The target was a DUF2288 domain-containing protein from Pseudomonadota, or possibly one domain of it: MADSPEQLRARLEAETGPISWSELERHFARGVVIHVARELDLVEVAARMVEDDKDTMTSWLDTGQVNPATDEQARDWQDRSARFRAVVAAPWVVVQEQ

The starting binder was a nanobody, numbered sequentially along its chain: QVQLQESGGGLVQSGGSLRLSCAASRNIILPLEMGWYRQAPGNQRELVASISFMERTDYVDSVKGRFTISRDIAENTVYLQMNSLNPEDTAVYYCKGGWFVRGKTENYWGKGTQVTVSS

The predicted pose of the binder on its target:
């Protein structure tokens, strides 16, 4: 059943949780980690992705507010033992550093 | 720079099957929307099938039920399974991908692979 916008957001918020880099690393190796900048709402980004909103996703990518995790980022996260909030918008793992 | 490489084309009898593959180079890439297009001689290039970054698929009516688009994110590869081929499917098939590369989104085309279906 398709959620209403409010139901979808609530579900994604409930599914949001902490993840360490050591747990995230395997998903990064599969190429499915999407990084979200601190100024954006992680759950809103996941909601737009679940809704397959290509225009909004393209806009965030072009401004650098959302990016597929890079090797440079992964090295930095490893060095700092970074911690994240994460939510799944399959096939993607969407993360925001805490 | 992203490079797309198609493979799997060839000559096949009517009723046969082919599987096309489109592999992207190793560059860091977020596939936004990927698709297969085809062009027969004297015609415009037309969309055959597409797959979104959330894996929603769409097909032109003439191939529904016969063709299936899919992808493997880890391998940066898109596939087109073509079943129950008929001579009207004869064309050069092109892969097209929308990709996020170096801070911007861009579209890339493959060079094409010939599919010929004999009666």
């Amino acid at each position: 059943m398709a959620d209403s916008p409010e139901q979808l957001r609530a579900r994604l918020e409930a599914e949001t949780g902490p993840i360490s880099w050591s747990e995230l690393e395997r998903h990064f190796a599969r190429g499915v980690v999407i990084h979200v900048a601190r100024e954006l709402d992680l759950v809103e980004v996941a909601a737009r992705m679940v809704e397959d909103d290509k225009d909004t996703m393209t806009s965030w990518l072009d401004t650098g507010q959302v990016n597929p995790a890079t090797d440079e980022q992964a090295r930095d996260w490893q060095d700092r033992s970074a911690r994240f909030r994460a939510v799944v918008a399959a096939p993607w793992v969407v993360v925001q550093e805490q | 720079q992203v490079q797309l490489q198609e493979s799997g084309g060839g000559l096949v009898q009517s009723g046969g099957s082919l599987r096309l593959s489109c592999a992207a180079s190793r560059n860091i890439i977020l596939p936004l929307e990927m698709g297969w297009y085809r062009q027969a001689p004297g015609n415009q290039r037309e969309l055959v099938a597409s797959i979104s970054f959330m894996e929603r698929t769409d097909y032109v009516d003439s191939v529904k039920g016969r063709f299936t688009i899919s992808r493997d994110i880890a391998e940066n590869t898109v596939y087109l399974q073509m079943n129950s081929l008929n001579p009207e499917d004869t064309a050069v098939y092109y892969c097209k991908g929308g990709w996020f590369v170096r801070g911007k989104t861009e579209n890339y085309w493959g060079k094409g692979t010939q599919v010929t279906v004999s009666s």

All structures and binding effects described here were computed rather than measured, and could be mistaken.

Round 1 put lysine in place of the binder's Arg56, in CDR2. Taken on its own, the mutation was predicted to favor binding, and the variant became the current lead. Arginine had formed a salt bridge with target Asp52, whereas lysine simply rested against it, and binder Phe53 lost its packing against target Trp92. These contacts did not explain the gain.

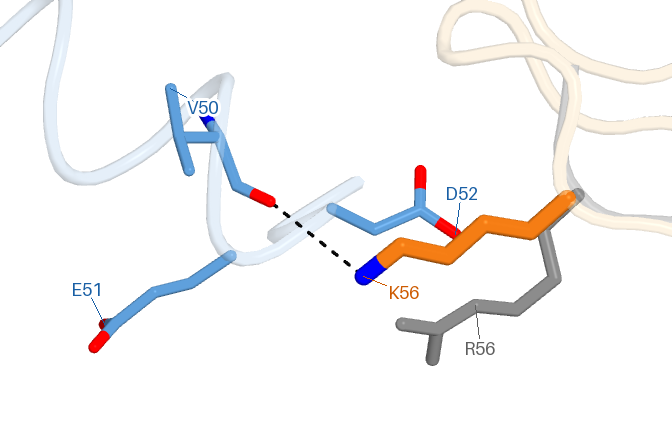
Lysine in place of Arg56 near target Val50, Glu51 and Asp52, with the old side chain gray, the new one orange and the target's residues blue. In every panel, a dashed line is a polar contact in that particular model; the text counts only contacts that most of the models share.

Round 2 introduced tyrosine in place of Ser52 and proline in place of Lys56, both in CDR2. Relative to the current lead, the pair was predicted to strongly disfavor complex formation. Both original residues had engaged target Asp52, the serine by a hydrogen bond, but the variant could not be placed reliably. A bulky ring may have crowded the aspartate, or proline may have distorted the loop.

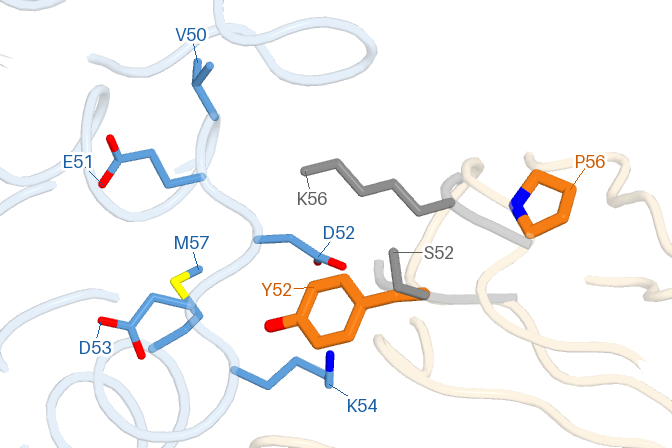
Tyrosine in place of Ser52 and proline in place of Lys56, overlaid on the earlier pose near target Asp52.

Round 3 tested histidine in place of Phe53 and isoleucine in place of Met54, also in CDR2. The complex was expected to be far looser than with the current lead. The old side chains had shared target Met49 and Asp52, with the phenylalanine also reaching target Met57. No dependable binding mode emerged, perhaps because a polar ring or a branched chain suited this largely nonpolar patch poorly.

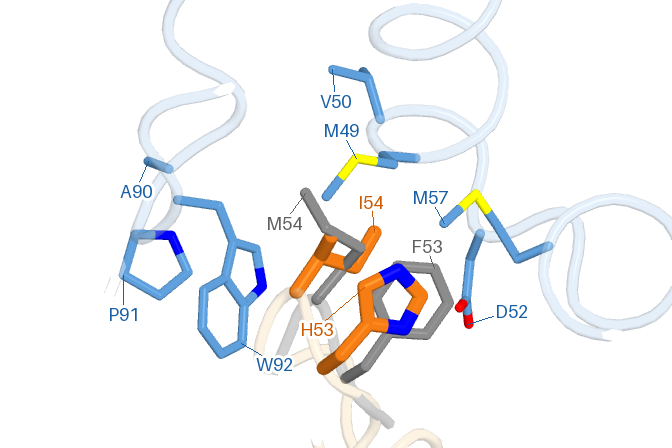
Histidine in place of Phe53 and isoleucine in place of Met54, with target Met49, Asp52, Met57 and Trp92.

Round 4 combined arginine in place of Lys56 with asparagine in place of Phe100, in CDR3. Next to the current lead, this variant was predicted to bind better, and both mutations were carried forward. Arg56 now hydrogen-bonded to the backbone of target Val50 while lying against target Asp52. Phe100 had covered target Leu61 and Pro68, whereas asparagine only grazed target Asp62. Since arginine restored the starting residue, the advance over the starting design could be traced to asparagine, although its sparse contacts did not show why.

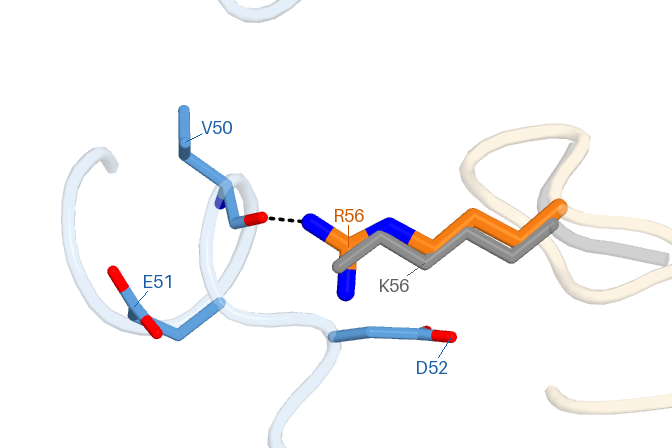
Arginine in place of Lys56, with target Val50, Glu51 and Asp52.

Round 5 put isoleucine in place of both Leu30, in CDR1, and Phe53. Taken together, the mutations were predicted to disfavor binding heavily. Binder position 30 exchanged target Ile34 and Leu61 for Pro68. Position 53 kept its backbone hydrogen bond to target Trp92 but lost target Met49, Asp52 and Met57, suggesting that isoleucine could not span the surface the ring had covered.

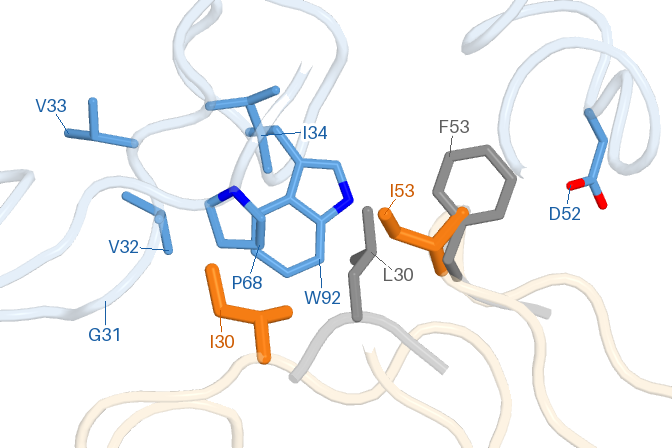
Isoleucine in place of both Leu30 and Phe53, with target Ile34, Asp52, Pro68 and Trp92.

Round 6 brought phenylalanine in place of Pro31, in CDR1, and arginine in place of Gly103, in CDR3. Relative to the current lead, the pair was computed to favor complex formation, and both were kept. Arginine lay against target Asp62, which glycine had only brushed. Neither residue at position 31 held a lasting contact, but the neighbors changed theirs. Binder Asn27 gained target Pro68 and a hydrogen bond to the backbone of target Gly31, binder Ile29 gained target Ile34, and binder Leu30 left target Leu61 and Trp92. Removing proline may have let CDR1 resettle, though neither mutation could be credited alone.

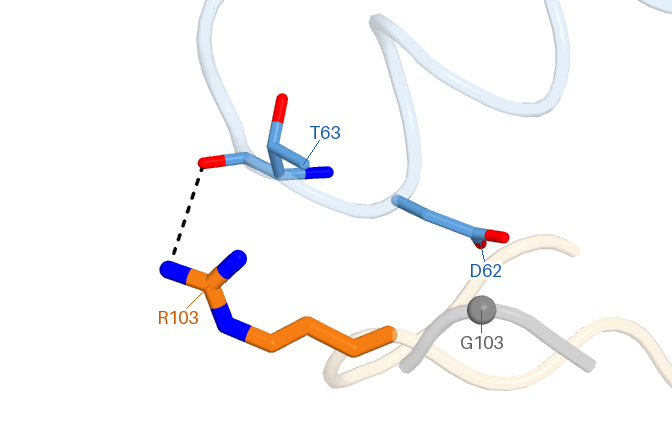
Arginine in place of Gly103 near target Asp62 and Thr63, with the old binder overlaid on the new pose.

Round 7 tested methionine in place of Ile29, in CDR1, and asparagine in place of Ser52. The modelled complex was likely much looser than with the current lead. Ile29 had sat among target Ile34, Pro68 and Trp92, and Ser52 had hydrogen-bonded to target Asp52. The variant had no trustworthy pose, so the loss could not be assigned to either site.

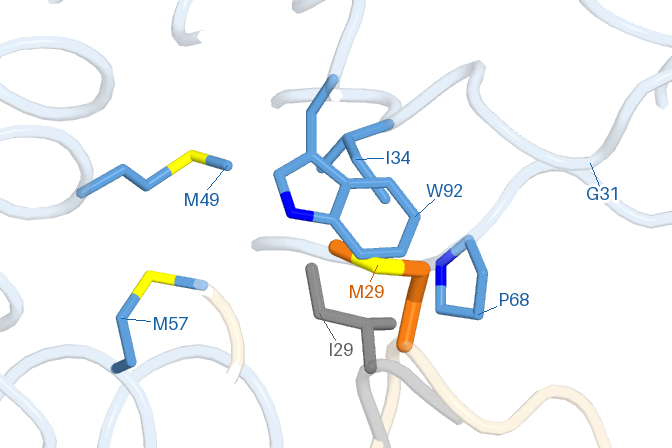
Methionine in place of Ile29, overlaid on the earlier pose near target Ile34, Pro68 and Trp92.

Round 8 put leucine in place of Ile29. Next to the current lead, the variant was predicted to bind far worse. Leucine met the same target residues, Ile34, Pro68 and Trp92, but the salt bridge between binder Glu33 and target Lys54 disappeared. Because the two side chains are isomers, shape probably mattered here beyond hydrophobicity, perhaps by setting the position of the loop.

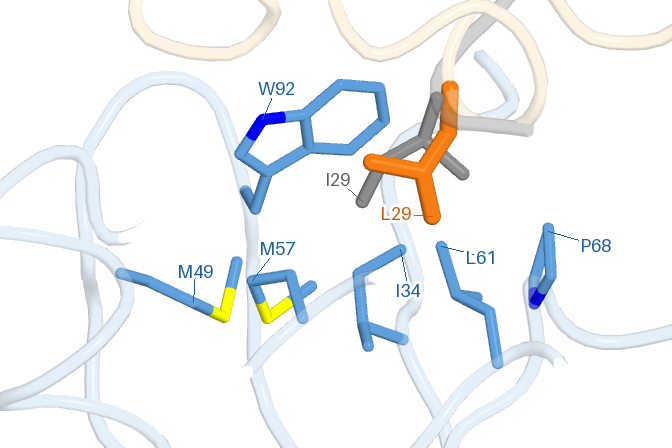
Leucine in place of Ile29, with target Ile34, Pro68 and Trp92.

Round 9 paired tryptophan in place of Asn27, in CDR1, with leucine in place of Met54. Together, they were predicted to disfavor binding sharply. Asn27 had bonded to the backbone of target Gly31, and Met54 had touched target Met49, Asp52 and Ala89. No reliable arrangement was found for the variant; one possibility was that the large indole could not stand in for the small amide.

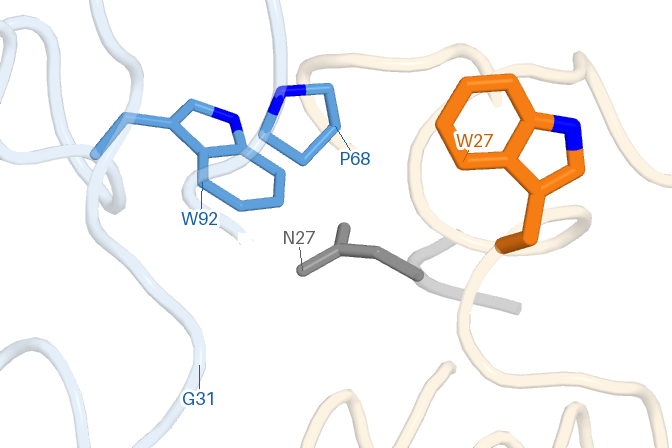
Tryptophan in place of Asn27, with target Gly31, Pro68 and Trp92.

Round 10 introduced methionine in place of Ile29 and phenylalanine in place of Thr105, in CDR3. Relative to the current lead, the pair was expected to disfavor complex formation. Methionine retained target Ile34, Pro68 and Trp92, position 105 stayed marginal beside target Thr58, and binder Phe53 lost touch with target Lys54. As methionine allowed a defined pose here, the greater loss in round 7 may have owed something to replacing Ser52.

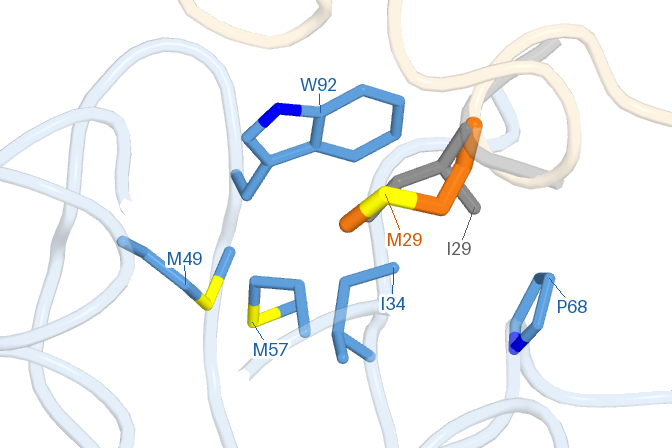
Methionine in place of Ile29, with target Ile34, Pro68 and Trp92.

Round 11 tested leucine in place of Phe53 and serine in place of Thr105. The complex was predicted to be far looser than with the current lead. Like isoleucine before it, leucine held target Trp92 but gave up target Met49, Asp52 and Met57, and here Lys54 too. Binder Asn27 also lost its hydrogen bond. Serine forfeited only faint contacts with target Thr58 and Asp62, making the missing ring the likelier cause.

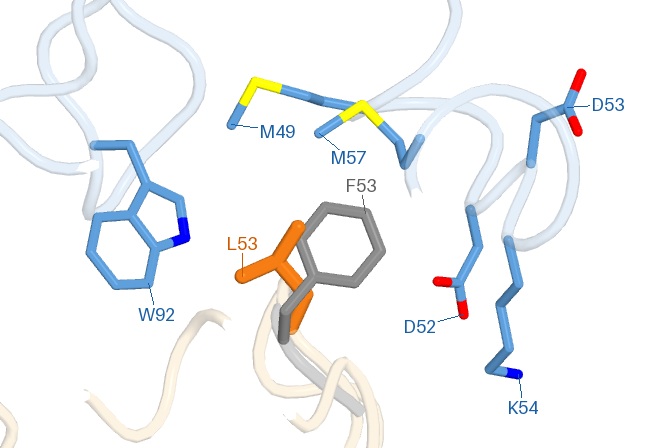
Leucine in place of Phe53, with target Met49, Asp52, Lys54, Met57 and Trp92.

Round 12 combined serine in place of Met54 with histidine in place of Arg103. Next to the current lead, the variant was computed to bind better, and it took over as lead. Serine surrendered methionine's contacts with target Met49 and Ala89 but added a hydrogen bond to target Asp52, while histidine lost arginine's contact with target Asp62. A small hydroxyl suits a carboxylate and plausibly helped, but the mutations were not tested separately.

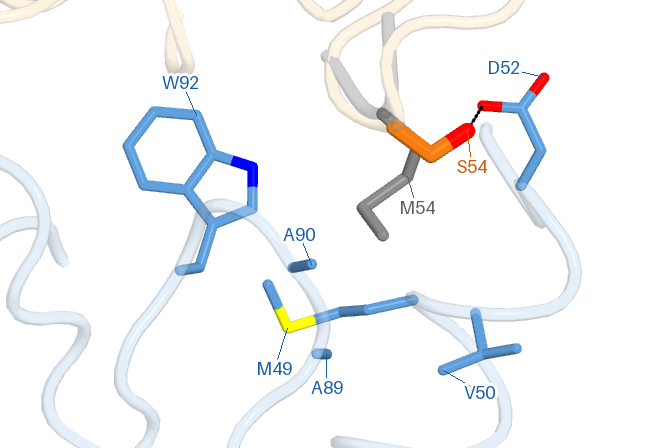
Serine in place of Met54, with target Met49, Asp52 and Ala89.

Round 13 put methionine in place of Phe53. Taken on its own, the mutation was predicted to disfavor binding. Methionine still reached target Met49, Asp52 and Met57, but not Lys54, and the binder shifted. Its Phe31 moved onto target Ile34, Met57 and Leu61, while its Asn27 disengaged and its Ile29 left target Ile34. A flexible chain apparently could not fix the pose as the flat ring had.

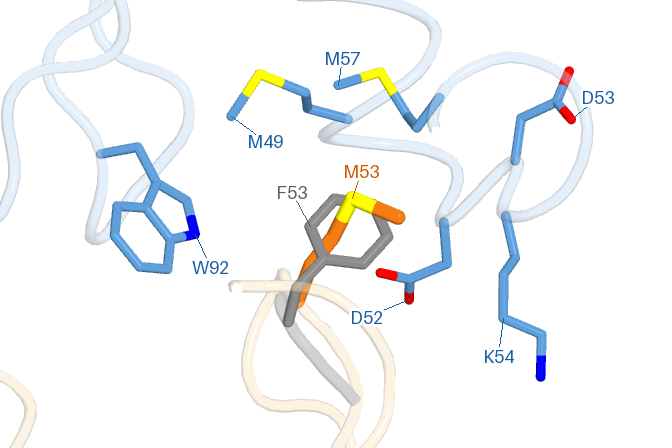
Methionine in place of Phe53, with target Met49, Asp52, Lys54 and Met57.

Round 14 brought phenylalanine in place of Trp99 and threonine in place of Val101, both in CDR3. Relative to the current lead, the pair left predicted complex formation essentially unaffected, and neither was kept. Phenylalanine stayed against target Lys54 but, lacking the indole NH, lost the hydrogen bond to target Asp55. Threonine met both those residues, where valine had skimmed target Thr58, and binder Lys104 gained a salt bridge to target Asp62. Gains and losses may have cancelled.

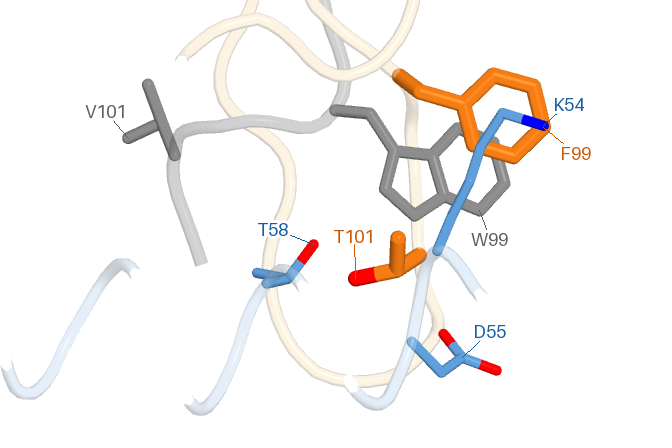
Phenylalanine in place of Trp99 and threonine in place of Val101, with target Lys54, Asp55 and Thr58.

Round 15 tested lysine in place of Glu33, in CDR1, and tyrosine in place of Phe53. The complex was expected to be much looser than with the current lead. Reversing the charge removed the salt bridge to target Lys54 and may have repelled it. In a shifted pose, tyrosine kept target Lys54 and Met57 but lost target Met49, Asp52 and the backbone bond to Trp92. Either mutation could have been responsible.

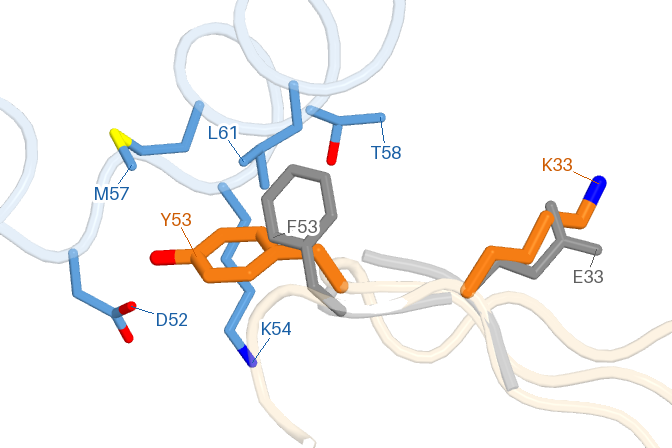
Lysine in place of Glu33 and tyrosine in place of Phe53 near target Lys54 and Met57, with the old binder overlaid on the new pose.

Round 16 paired leucine in place of Phe53 with threonine in place of Arg56. Next to the current lead, the variant was predicted to bind far worse. Leucine touched target Met49 and Trp92 but missed Asp52, Lys54 and Met57. The short threonine lost arginine's hydrogen bond to target Val50 and scarcely reached target Asp52. CDR1 shed contacts too, hinting that the two loops depended on each other.

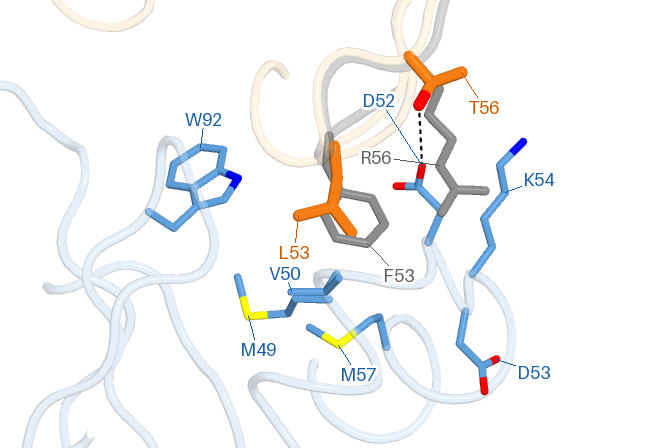
Leucine in place of Phe53 and threonine in place of Arg56, with target Met49, Val50, Asp52 and Trp92.

Round 17 introduced alanine in place of Leu30 and valine in place of Glu55, in CDR2. Taken together, they were computed to disfavor binding strongly. Leu30 had leaned on target Pro68 and Glu55 on target Pro91, and the variant's placement was uncertain. The shorter side chains may have failed to reach these prolines.

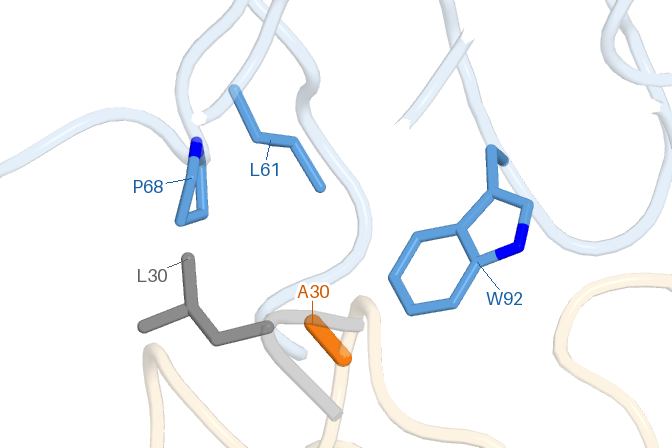
Alanine in place of Leu30, overlaid on the earlier pose near target Leu61, Pro68 and Trp92.

Round 18 put methionine in place of both Leu30 and Leu32, in CDR1. Relative to the current lead, the pair was predicted to greatly disfavor complex formation. Leu30 had touched target Pro68, and Leu32 had nestled against target Lys54, Met57, Thr58 and Leu61 along a helix. No convincing pose was obtained, suggesting that more flexible hydrophobic chains did not reproduce the fit of the leucines.

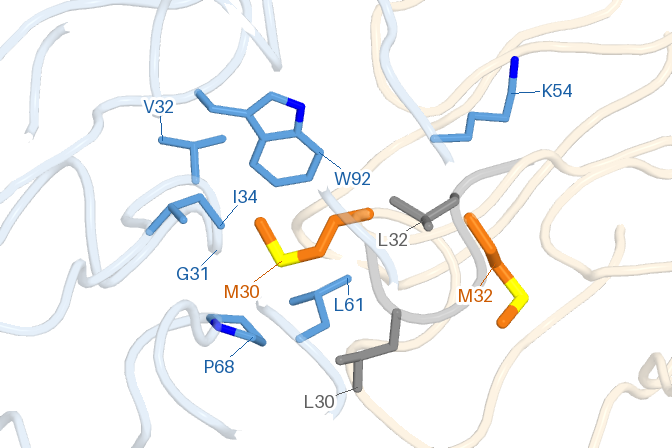
Methionine in place of both Leu30 and Leu32, overlaid on the earlier pose near target Lys54, Leu61 and Pro68.

Round 19 tested glycine in place of Arg102, in CDR3. The modelled complex was likely about as tight as with the current lead, which was retained. Neither residue engaged the target consistently, so the side chain seemed dispensable.

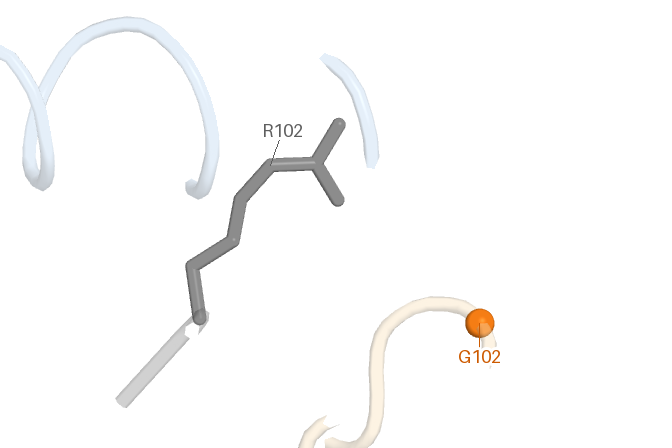
Glycine in place of Arg102, with the old binder overlaid on the new pose and no target residue near enough to draw.

The best design overall came from round 12 and was predicted to bind far better than the starting nanobody. It carried phenylalanine in place of Pro31, serine in place of Met54, asparagine in place of Phe100 and histidine in place of Gly103.

Its sequence was: QVQLQESGGGLVQSGGSLRLSCAASRNIILFLEMGWYRQAPGNQRELVASISFSERTDYVDSVKGRFTISRDIAENTVYLQMNSLNPEDTAVYYCKGGWNVRHKTENYWGKGTQVTVSS

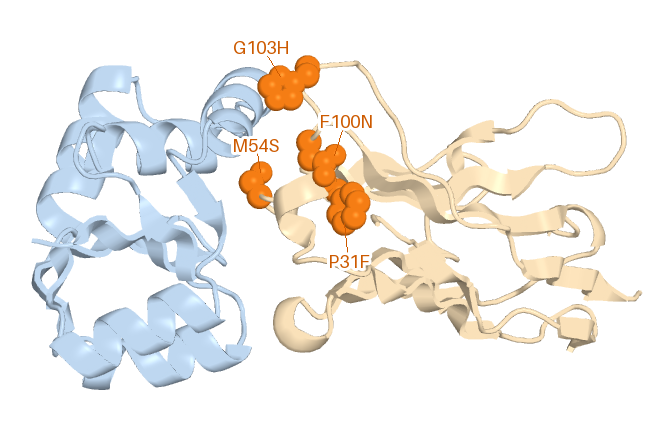
The whole final complex, with the target pale blue, the binder pale orange and side chains that differ from the start as orange spheres.

The predictions favored closely fitted hydrophobic side chains in CDR1 and CDR2. The clearest cases were phenylalanine at binder position 53, across target Met49 and Met57, and isoleucine at 29, against target Ile34, Pro68 and Trp92. Every variant that replaced either fared worse. Leucines at 30 and 32 also seemed preferred, though only paired mutations tested them. Framework Ile73 and Ala74, never varied, extended the interface to target Val32, Pro91, Trp92 and Arg30.

Around this core, the predictions favored matched polar partners: serines at binder positions 52 and 54 for target Asp52, a long basic residue at 56 beside them, and glutamate at 33 opposite target Lys54. The best design also kept Asn27 at the backbone of target Gly31. CDR3 appeared more tolerant, with asparagine preferred to phenylalanine at 100. Larger residues at 27 or 52 and a positive charge at 33 occurred only in strongly disfavored pairs. Above all, the predictions argued against seemingly conservative hydrophobic swaps at 29 and 53.